Designing an antibody Fv against acylphosphatase

The starting design is an antibody Fv that sits against a helix of acylphosphatase and the loops and strands beside it. Its heavy chain (HC) and light chain (LC) are each numbered sequentially as shown. All structures and outcomes here are computed, and none has been checked by experiment.

Target sequence: MANAAGVAGPVSAERLTVRVAGRVQGVGFRWWVRRQADRLGVVGWVMNADDERSIEVVAEGSATALTELEQLLHAGPPGAMVESVEAHRGPPSGEFDRFGIMRP

Starting design: VH: EVQLVQSGAEVKKPGSSVKVSCKASGYTFTSVEMHWVRQAPGQGLEWIGYIIPSSGTPNYNQKFKDRATLTVDKSTSTAYMELSSLRSEDTAVYYCARPNEKSIDPGVFGIWGQGTLVTVSS VL: DIQMTQSPSSVSASVGDRVTITCKASQGIEDWLAWYQQKPGKSPKLLIYATGKRASGVPSRFSDSGSGTDFTLTISSLQPEDFATYFCQQSDDIPLTFGGGTKVEIK

In silico complex, binder last:
């Protein structure tokens, strides 16, 4: 972010990695996550995990946006039942330019 | 050599049901969702829903939720779409379709079945 | 539901012409937009997805542009095999929805 334009407030990128378990596949969860990420300006991806019960999210963006995304993941979209959220923070890779839905 | 091969055309009376099959080959059946899309004569395409083959979990377009049933048989790598309480407006070509495996978007379909014409008439 | 409005409904063109088809979404879909080609009696064929990504084997004369709500498919020099119906499709949210189609026919 350029500070020459008088931008107030810090903008720092972080990486959030999340595994969400429960009744979270087949309920439109991946499309919902992408919409939230797009609204929050977060880049990365979401996918269904091979265990048939989880989704995985990797997200990079500001700490504030990632905190809001993490809170949204605890709730999930209508029709989902979130049983657990395992989340980790770390340094960003900078490899993403958008938020996608992935299949490894 | 990925292929989706659908069952043959059907003629049905109003009020009955139809079940269309879609046999997958050339890939791991459980690796991607299977979608169903229909096209009425002279009209555009309409998404019915998808099913996750590994769990058998469907997701329906709300328009079809009360009449459509999506299922899979993993042992034969076959997906099924059943539509009940048929009306003349259900006359359409029904397609199964799936995304390309390396696509970042599972809502976009690079592989389609050949289509199954279902005609509903009295 | 996100409605997709496609125009024109048909266009008459000659081989070699530049053809432009537009697609408008009822709300922002960023660039989660795909284009399909369909010939009579055949299944749709994916041309472009996620705005700008051509499917394998699709000629470079097919391109698209846009973001948000307004999208354009361009065929830079129409070939005899390009006479077909074209559909846009948004993949931003379920239910997945398609435009009404544009029939490209020989003049």
């Amino acid at each position: 972010m350029a500070n020459a334009a008088g931008v107030a407030g810090p903008v720092s990128a972080e990486r959030l990695t999340v595994r969400v378990a429960g009744r979270v596949q087949g309920v439109g969860f991946r499309w919902w996550v992408r919409r939230q990420a797009d609204r929050l300006g977060v880049v990365g991806w979401v996918m269904n995990a091979d265990d048939e019960r989880s989704i995985e999210v990797v997200a990079e963006g500001s700490a504030t946006a990632l905190t809001e995304l993490e809170q949204l993941l605890h709730a999930g979209p209508p029709g989902a039942m979130v049983e657990s959220v395992e989340a980790h923070r770390g340094p960003p890779s900078g490899e993403f330019d958008r938020f996608g839905i992935m299949r490894p | 050599e990925v292929q989706l091969v659908q069952s043959g055309a059907e003629v049905k009376k109003p009020g009955s049901s139809v079940k269309v099959s879609c046999k997958a080959s050339g890939y791991t059946f459980t690796s991607v969702e299977m979608h169903w899309v229909r096209q009425a004569p002279g009209q555009g395409l309409e998404w019915i829903g998808y099913i996750i083959p590994s769990s058998g979990t469907p997701n329906y377009n709300q328009k079809f939720k009360d009449r459509a049933t999506l299922t899979v048989d993993k042992s034969t790598s076959t997906a099924y779409m059943e539509l009940s309480s048929l009306r003349s407006e259900d006359t359409a070509v029904y397609y199964c379709a799936r995304p390309n495996e390396k696509s970042i978007d599972p809502g976009v379909f690079g592989i389609w079945g050949q289509g199954t014409l279902v005609t509903v008439s009295s | 539901d996100i409605q997709m409005t496609q125009s024109p409904s048909s266009v008459s063109a000659s081989v070699g012409d530049r053809v432009t088809i537009t697609c408008k979404a009822s709300q922002g879909i960023e660039d989660w937009l795909a284009w399909y080609q369909q010939k009579p009696g055949k299944s749709p064929k994916l041309l472009i997805y996620a705005t700008g990504k051509r499917a394998s084997g699709v000629p470079s004369r097919f391109s698209d542009s846009g973001s948000g709500t307004d999208f354009t498919l361009t065929i830079s020099s129409l070939q005899p095999e390009d006479f077909a119906t074209y559909f846009c499709q948004q993949s931003d949210d379920i239910p997945l929805t398609f435009g009404g189609g544009t029939k490209v026919e020989i003049k």

The LC lies mainly along the helix carrying target W31, R34, R35 and D38, and also reaches target R98. The HC meets target R30, W31 and R34, the loops at target Q25 and E52, and the strand at target I101. This design is the first running best, and each trial alters whichever design holds that place.

Does LC W32Y affect how the antibody binds the target?

Prediction: It seems to, as modelled binding weakens. The tryptophan rests against target R34, R98 and F99 and hydrogen-bonds to target D38. The variant cannot be placed reliably, but a smaller ring plausibly fails to span those partners. Tryptophan stays.

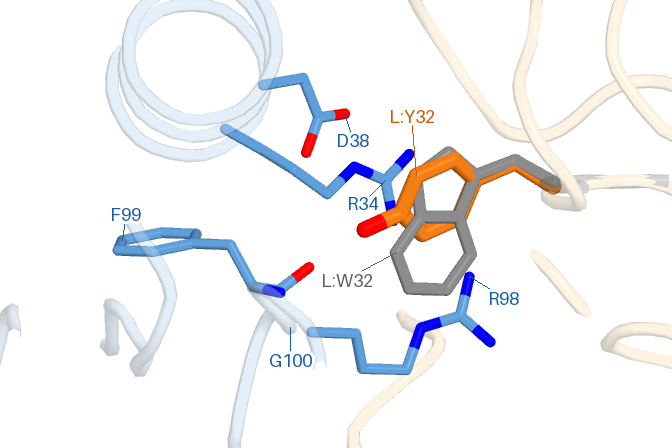
LC W32Y is laid onto the earlier pose near target R34, D38, R98 and F99, with the old side chain gray, the new one orange and target residues blue. Dashes in these pictures mark polar contacts in a single prediction; the discussion ignores those that don't recur across predictions.

HC S31G with LC D31P: good idea or bad idea for binding?

Prediction: Bad idea; binding is expected to drop, and neither change is kept. HC S31 only grazes target R103, whereas LC D31 forms a salt bridge with target R98. The variant's position is uncertain, and this trial alone cannot separate the two changes.

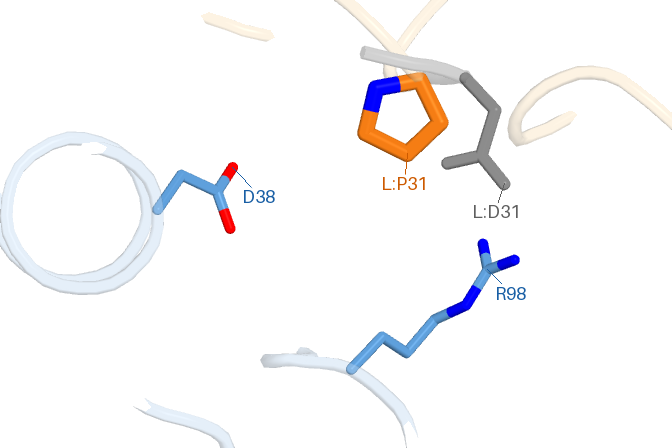
LC D31P, one of the paired changes, is shown with target D38 and R98.

For binding to the target, is LC W32D an upgrade or a downgrade?

Prediction: A downgrade in computed binding, so it is set aside. No dependable arrangement emerges, but aspartate would remove the broad surface against target R34, R98 and F99 and put a negative charge near target D38. Together with the tyrosine result, this suggests that the large indole ring matters.

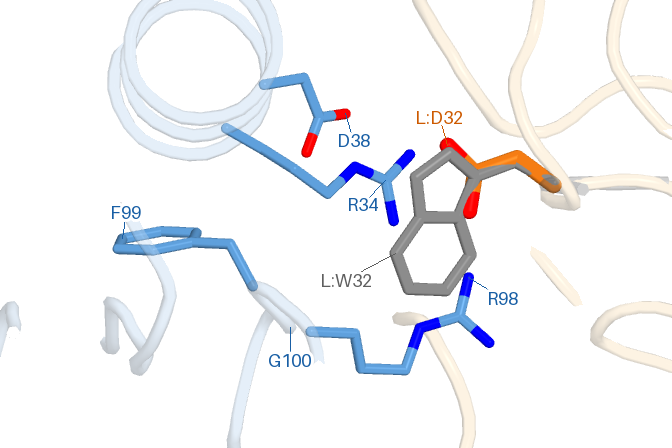
LC W32D is overlaid on the earlier pose beside target R34, D38, R98 and F99.

If LC D31P were made alone, would binding suffer?

Prediction: Yes, binding is expected to suffer even without the HC change. The variant's contacts are unresolved, but proline cannot make the salt bridge to target R98 and may also distort CDR-L1. Aspartate remains.

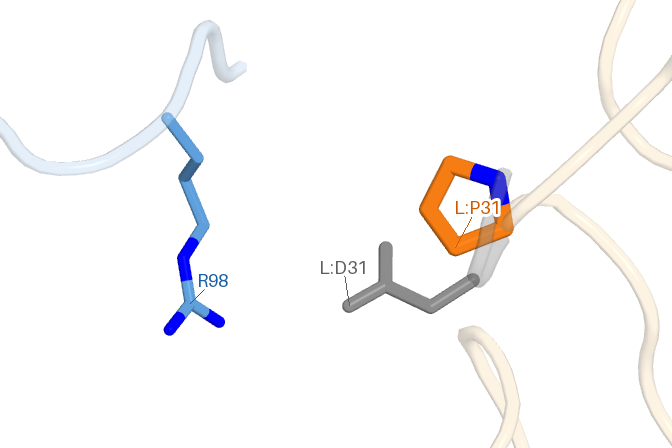
LC D31P is shown with target R98.

Does LC E30K compromise binding?

Prediction: It doesn't; modelled binding becomes far stronger. Glutamate lay against target D38, putting two negative charges together. Lysine keeps that contact and forms a salt bridge. Turning repulsion into attraction apparently outweighs its new proximity to the positive target R98. This variant becomes the running best.

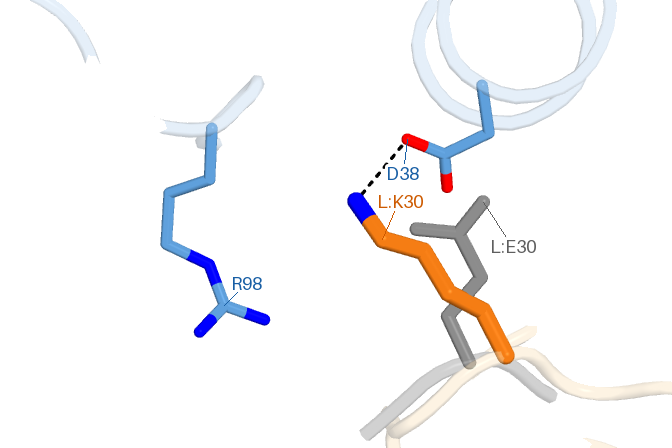
LC E30K is shown with target D38 and R98.

Does HC T57R show enhanced affinity over the running best?

Prediction: No, predicted affinity is comparable. Threonine in CDR-H2 brushes target Q25 and G26, and arginine brushes only Q25, so the position seems peripheral. Elsewhere, HC V32 settles against target R103 without evident benefit. The change is not kept.

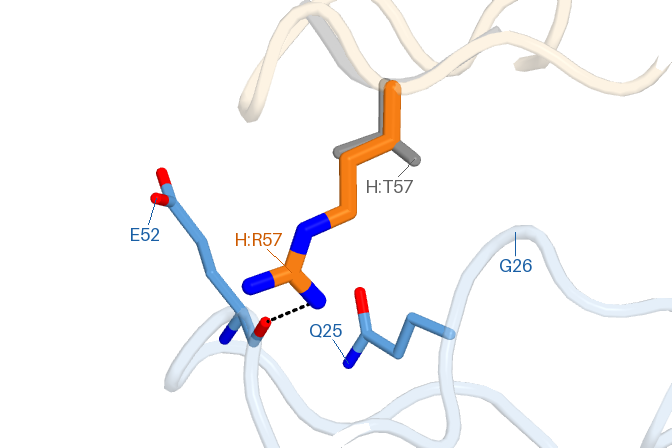
HC T57R is shown near target Q25, G26 and E52.

Does HC I104Y make a difference to binding?

Prediction: It seems to, as computed binding improves, and the change is carried forward. Both residues make a backbone-to-backbone hydrogen bond from CDR-H3 to target I101, but tyrosine gives up isoleucine's contact with target R98. HC V32 now meets target R103, which also comes near the like-charged HC R98. These contacts do not clearly explain the gain.

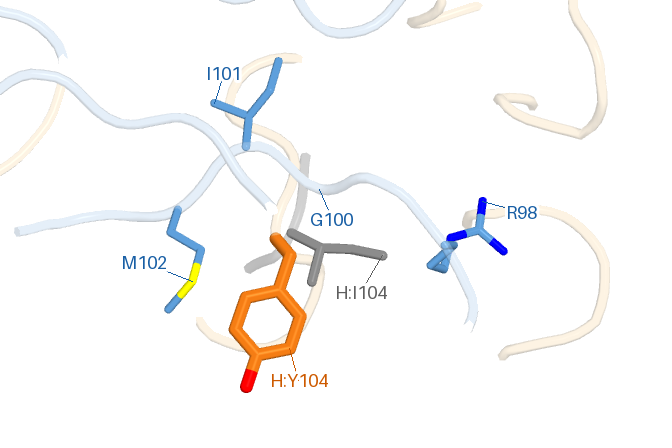
HC I104Y is shown beside target R98, G100, I101 and M102.

Is HC I52L with LC R54L a good or a bad idea for binding?

Prediction: A good idea; predicted affinity rises, and both changes join the running best. HC L52 leans on target Q25 as isoleucine did, while LC position 54, in CDR-L2, has no lasting target contact with either side chain. A better fit at Q25 or less positive charge facing an arginine-rich target might help, but neither change can be credited alone.

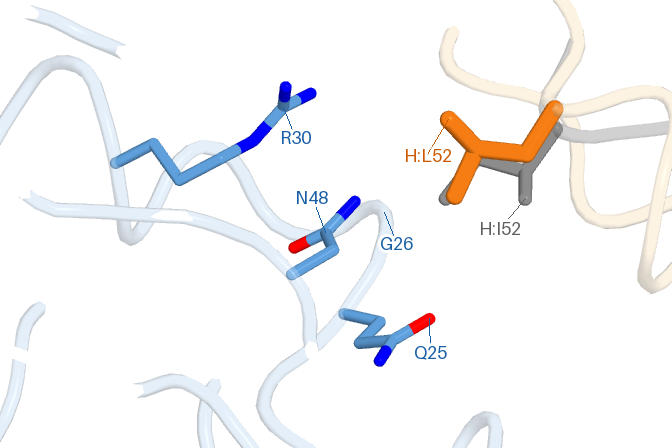
HC I52L is shown with target Q25, G26, R30 and N48.

Is LC K30R an upgrade or a downgrade for binding?

Prediction: A downgrade in modelled binding, so lysine stays. Arginine retains the packing and salt bridge with target D38 and even avoids the close approach to target R98, leaving the loss unexplained by contacts. Positive charge alone does not appear to be the whole requirement.

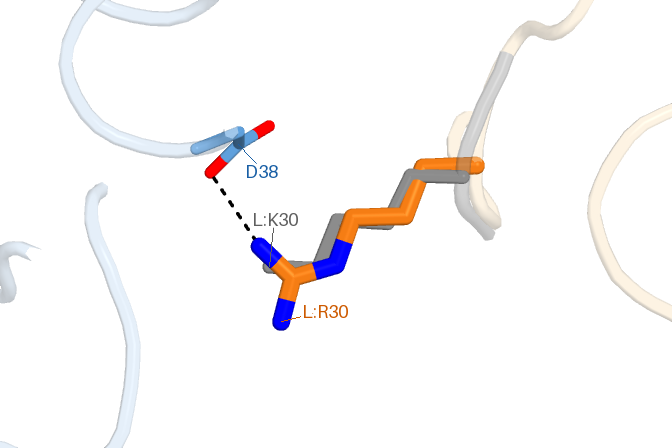
LC K30R is shown beside target D38.

Would binding suffer if HC Y50E were made?

Prediction: Yes, binding is expected to suffer greatly. Tyrosine in CDR-H2 lies against target W31. Glutamate instead hydrogen-bonds to it and forms a salt bridge with target R30. LC L96 gains contact with target W31, while LC S91 loses its backbone hydrogen bond to that residue. The new polar bonds probably cannot repay the lost aromatic packing and the cost of burying a charge. Tyrosine is retained.

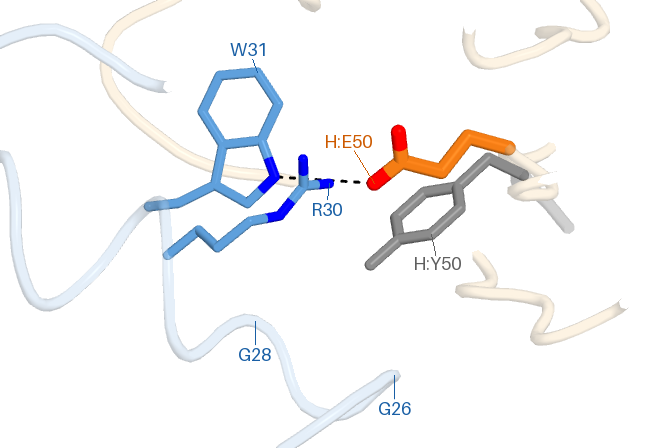
HC Y50E is shown with target G26, G28, R30 and W31.

Is binding compromised by LC I94V?

Prediction: Yes, computed binding is compromised, and isoleucine stays. Both side chains touch target W31 from CDR-L3. Valine is one carbon smaller and presumably fills the space beside the ring less snugly.

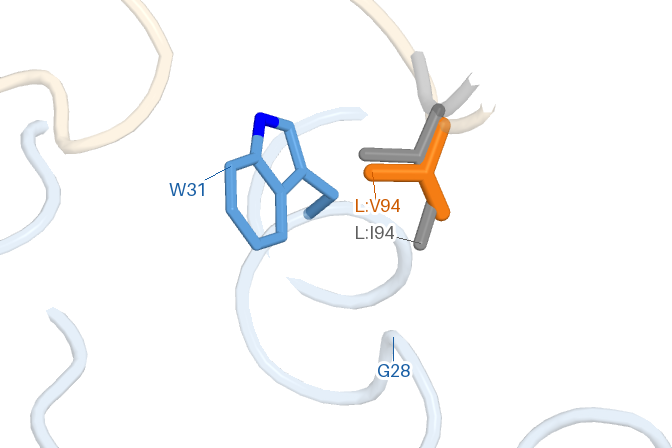
LC I94V is shown with target G28 and W31.

Does LC D92A enhance affinity over the running best?

Prediction: No, expected affinity is about the same, and the change is not adopted. Aspartate contacts target R35 but sits near the like-charged target D38. Alanine only skims target W31, R34 and R35, while LC Q27 and the backbone of LC G28 gain hydrogen bonds to target R35. The gains and losses may cancel.

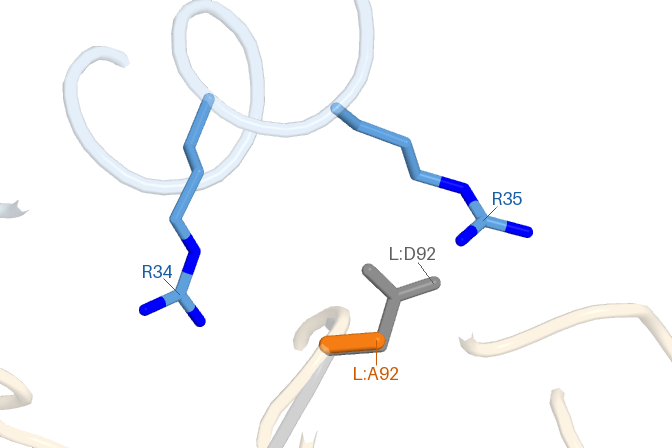
LC D92A is shown near target R34 and R35.

Does HC D105G affect binding to the target?

Prediction: It seems to, as modelled binding weakens sharply. Aspartate forms a salt bridge with target R34, and the glycine variant finds no trustworthy placement. Losing the charge pair, perhaps along with a loosening of CDR-H3, is the likely cause. Aspartate is kept.

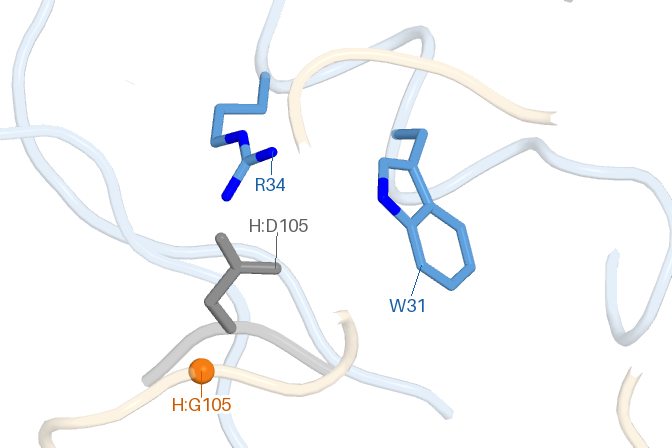
HC D105G is laid onto the earlier pose beside target W31 and R34.

What about HC P106Y: good or bad for binding?

Prediction: Bad; computed binding drops steeply, so proline stays. Proline nestles against target W31 and I101. Tyrosine keeps both contacts, reaches target R103 and hydrogen-bonds to target R30, and its neighbours HC Y104 and D105 gain contacts too. However, HC E33 loses its salt bridge to target R30, HC Y50 leaves target W31, and HC V32 leaves target R103. The bulky ring seems to displace interactions worth more than those it adds.

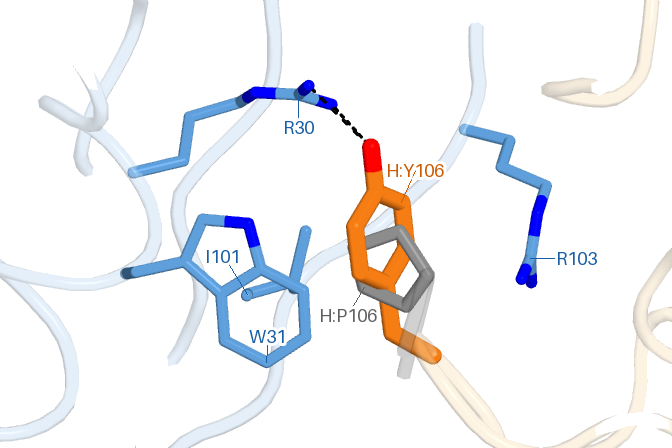
HC P106Y is shown with target R30, W31, I101 and R103.

For binding, would HC S55Y be an upgrade or a downgrade?

Prediction: A large downgrade in predicted binding, and serine remains. Serine sits against target E52. Tyrosine keeps that contact and extends to target Q25 and G26, while HC L52 loses its hold on Q25. The ring probably crowds this part of CDR-H2.

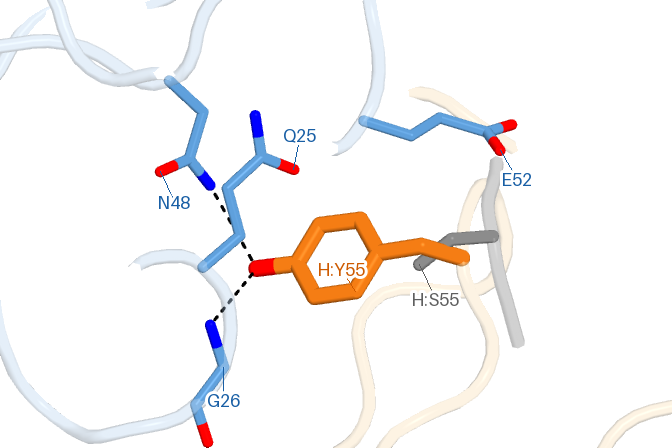
HC S55Y is shown with target Q25, G26, N48 and E52.

The best design overall carries HC I52L/I104Y and LC E30K/R54L, and is predicted to bind far better than the start.

Final design: VH: EVQLVQSGAEVKKPGSSVKVSCKASGYTFTSVEMHWVRQAPGQGLEWIGYILPSSGTPNYNQKFKDRATLTVDKSTSTAYMELSSLRSEDTAVYYCARPNEKSYDPGVFGIWGQGTLVTVSS VL: DIQMTQSPSSVSASVGDRVTITCKASQGIKDWLAWYQQKPGKSPKLLIYATGKLASGVPSRFSDSGSGTDFTLTISSLQPEDFATYFCQQSDDIPLTFGGGTKVEIK

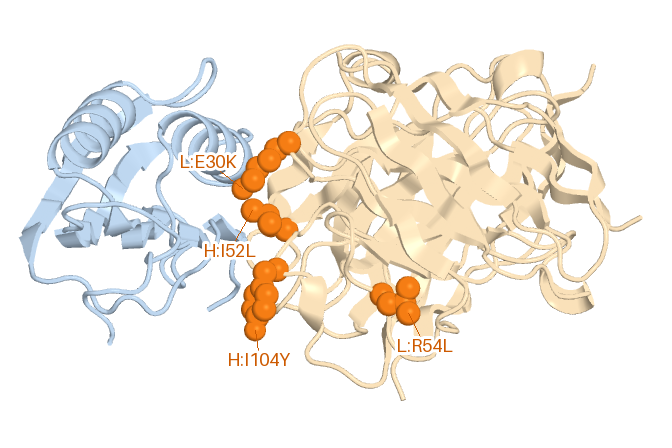
The whole final complex shows the target in pale blue and the binder in pale orange, with side chains that differ from the start as orange spheres.

What does this target want from a binder? The predictions favor charges matched to each local partner: acidic HC E33, HC D105, LC D31 and LC D93 facing target R30, R34, R98 and R35 respectively, and lysine at LC 30, ahead of glutamate or arginine, facing target D38. They favor surrounding target W31 with aromatic HC Y50, compact HC P106 and aliphatic LC I94, and keeping the broad LC W32 against target R34 and R98. Tyrosine is preferred to isoleucine at HC 104, whose backbone pairs with target I101, while the leucines at HC 52 and LC 54 are supported only as a pair.

The predictions argue against shrinking LC W32 or I94, removing the acids at HC 105 or LC 31, trading HC Y50 for an acid, and putting bulky rings at HC 55 or 106, where added contacts come at the expense of existing ones.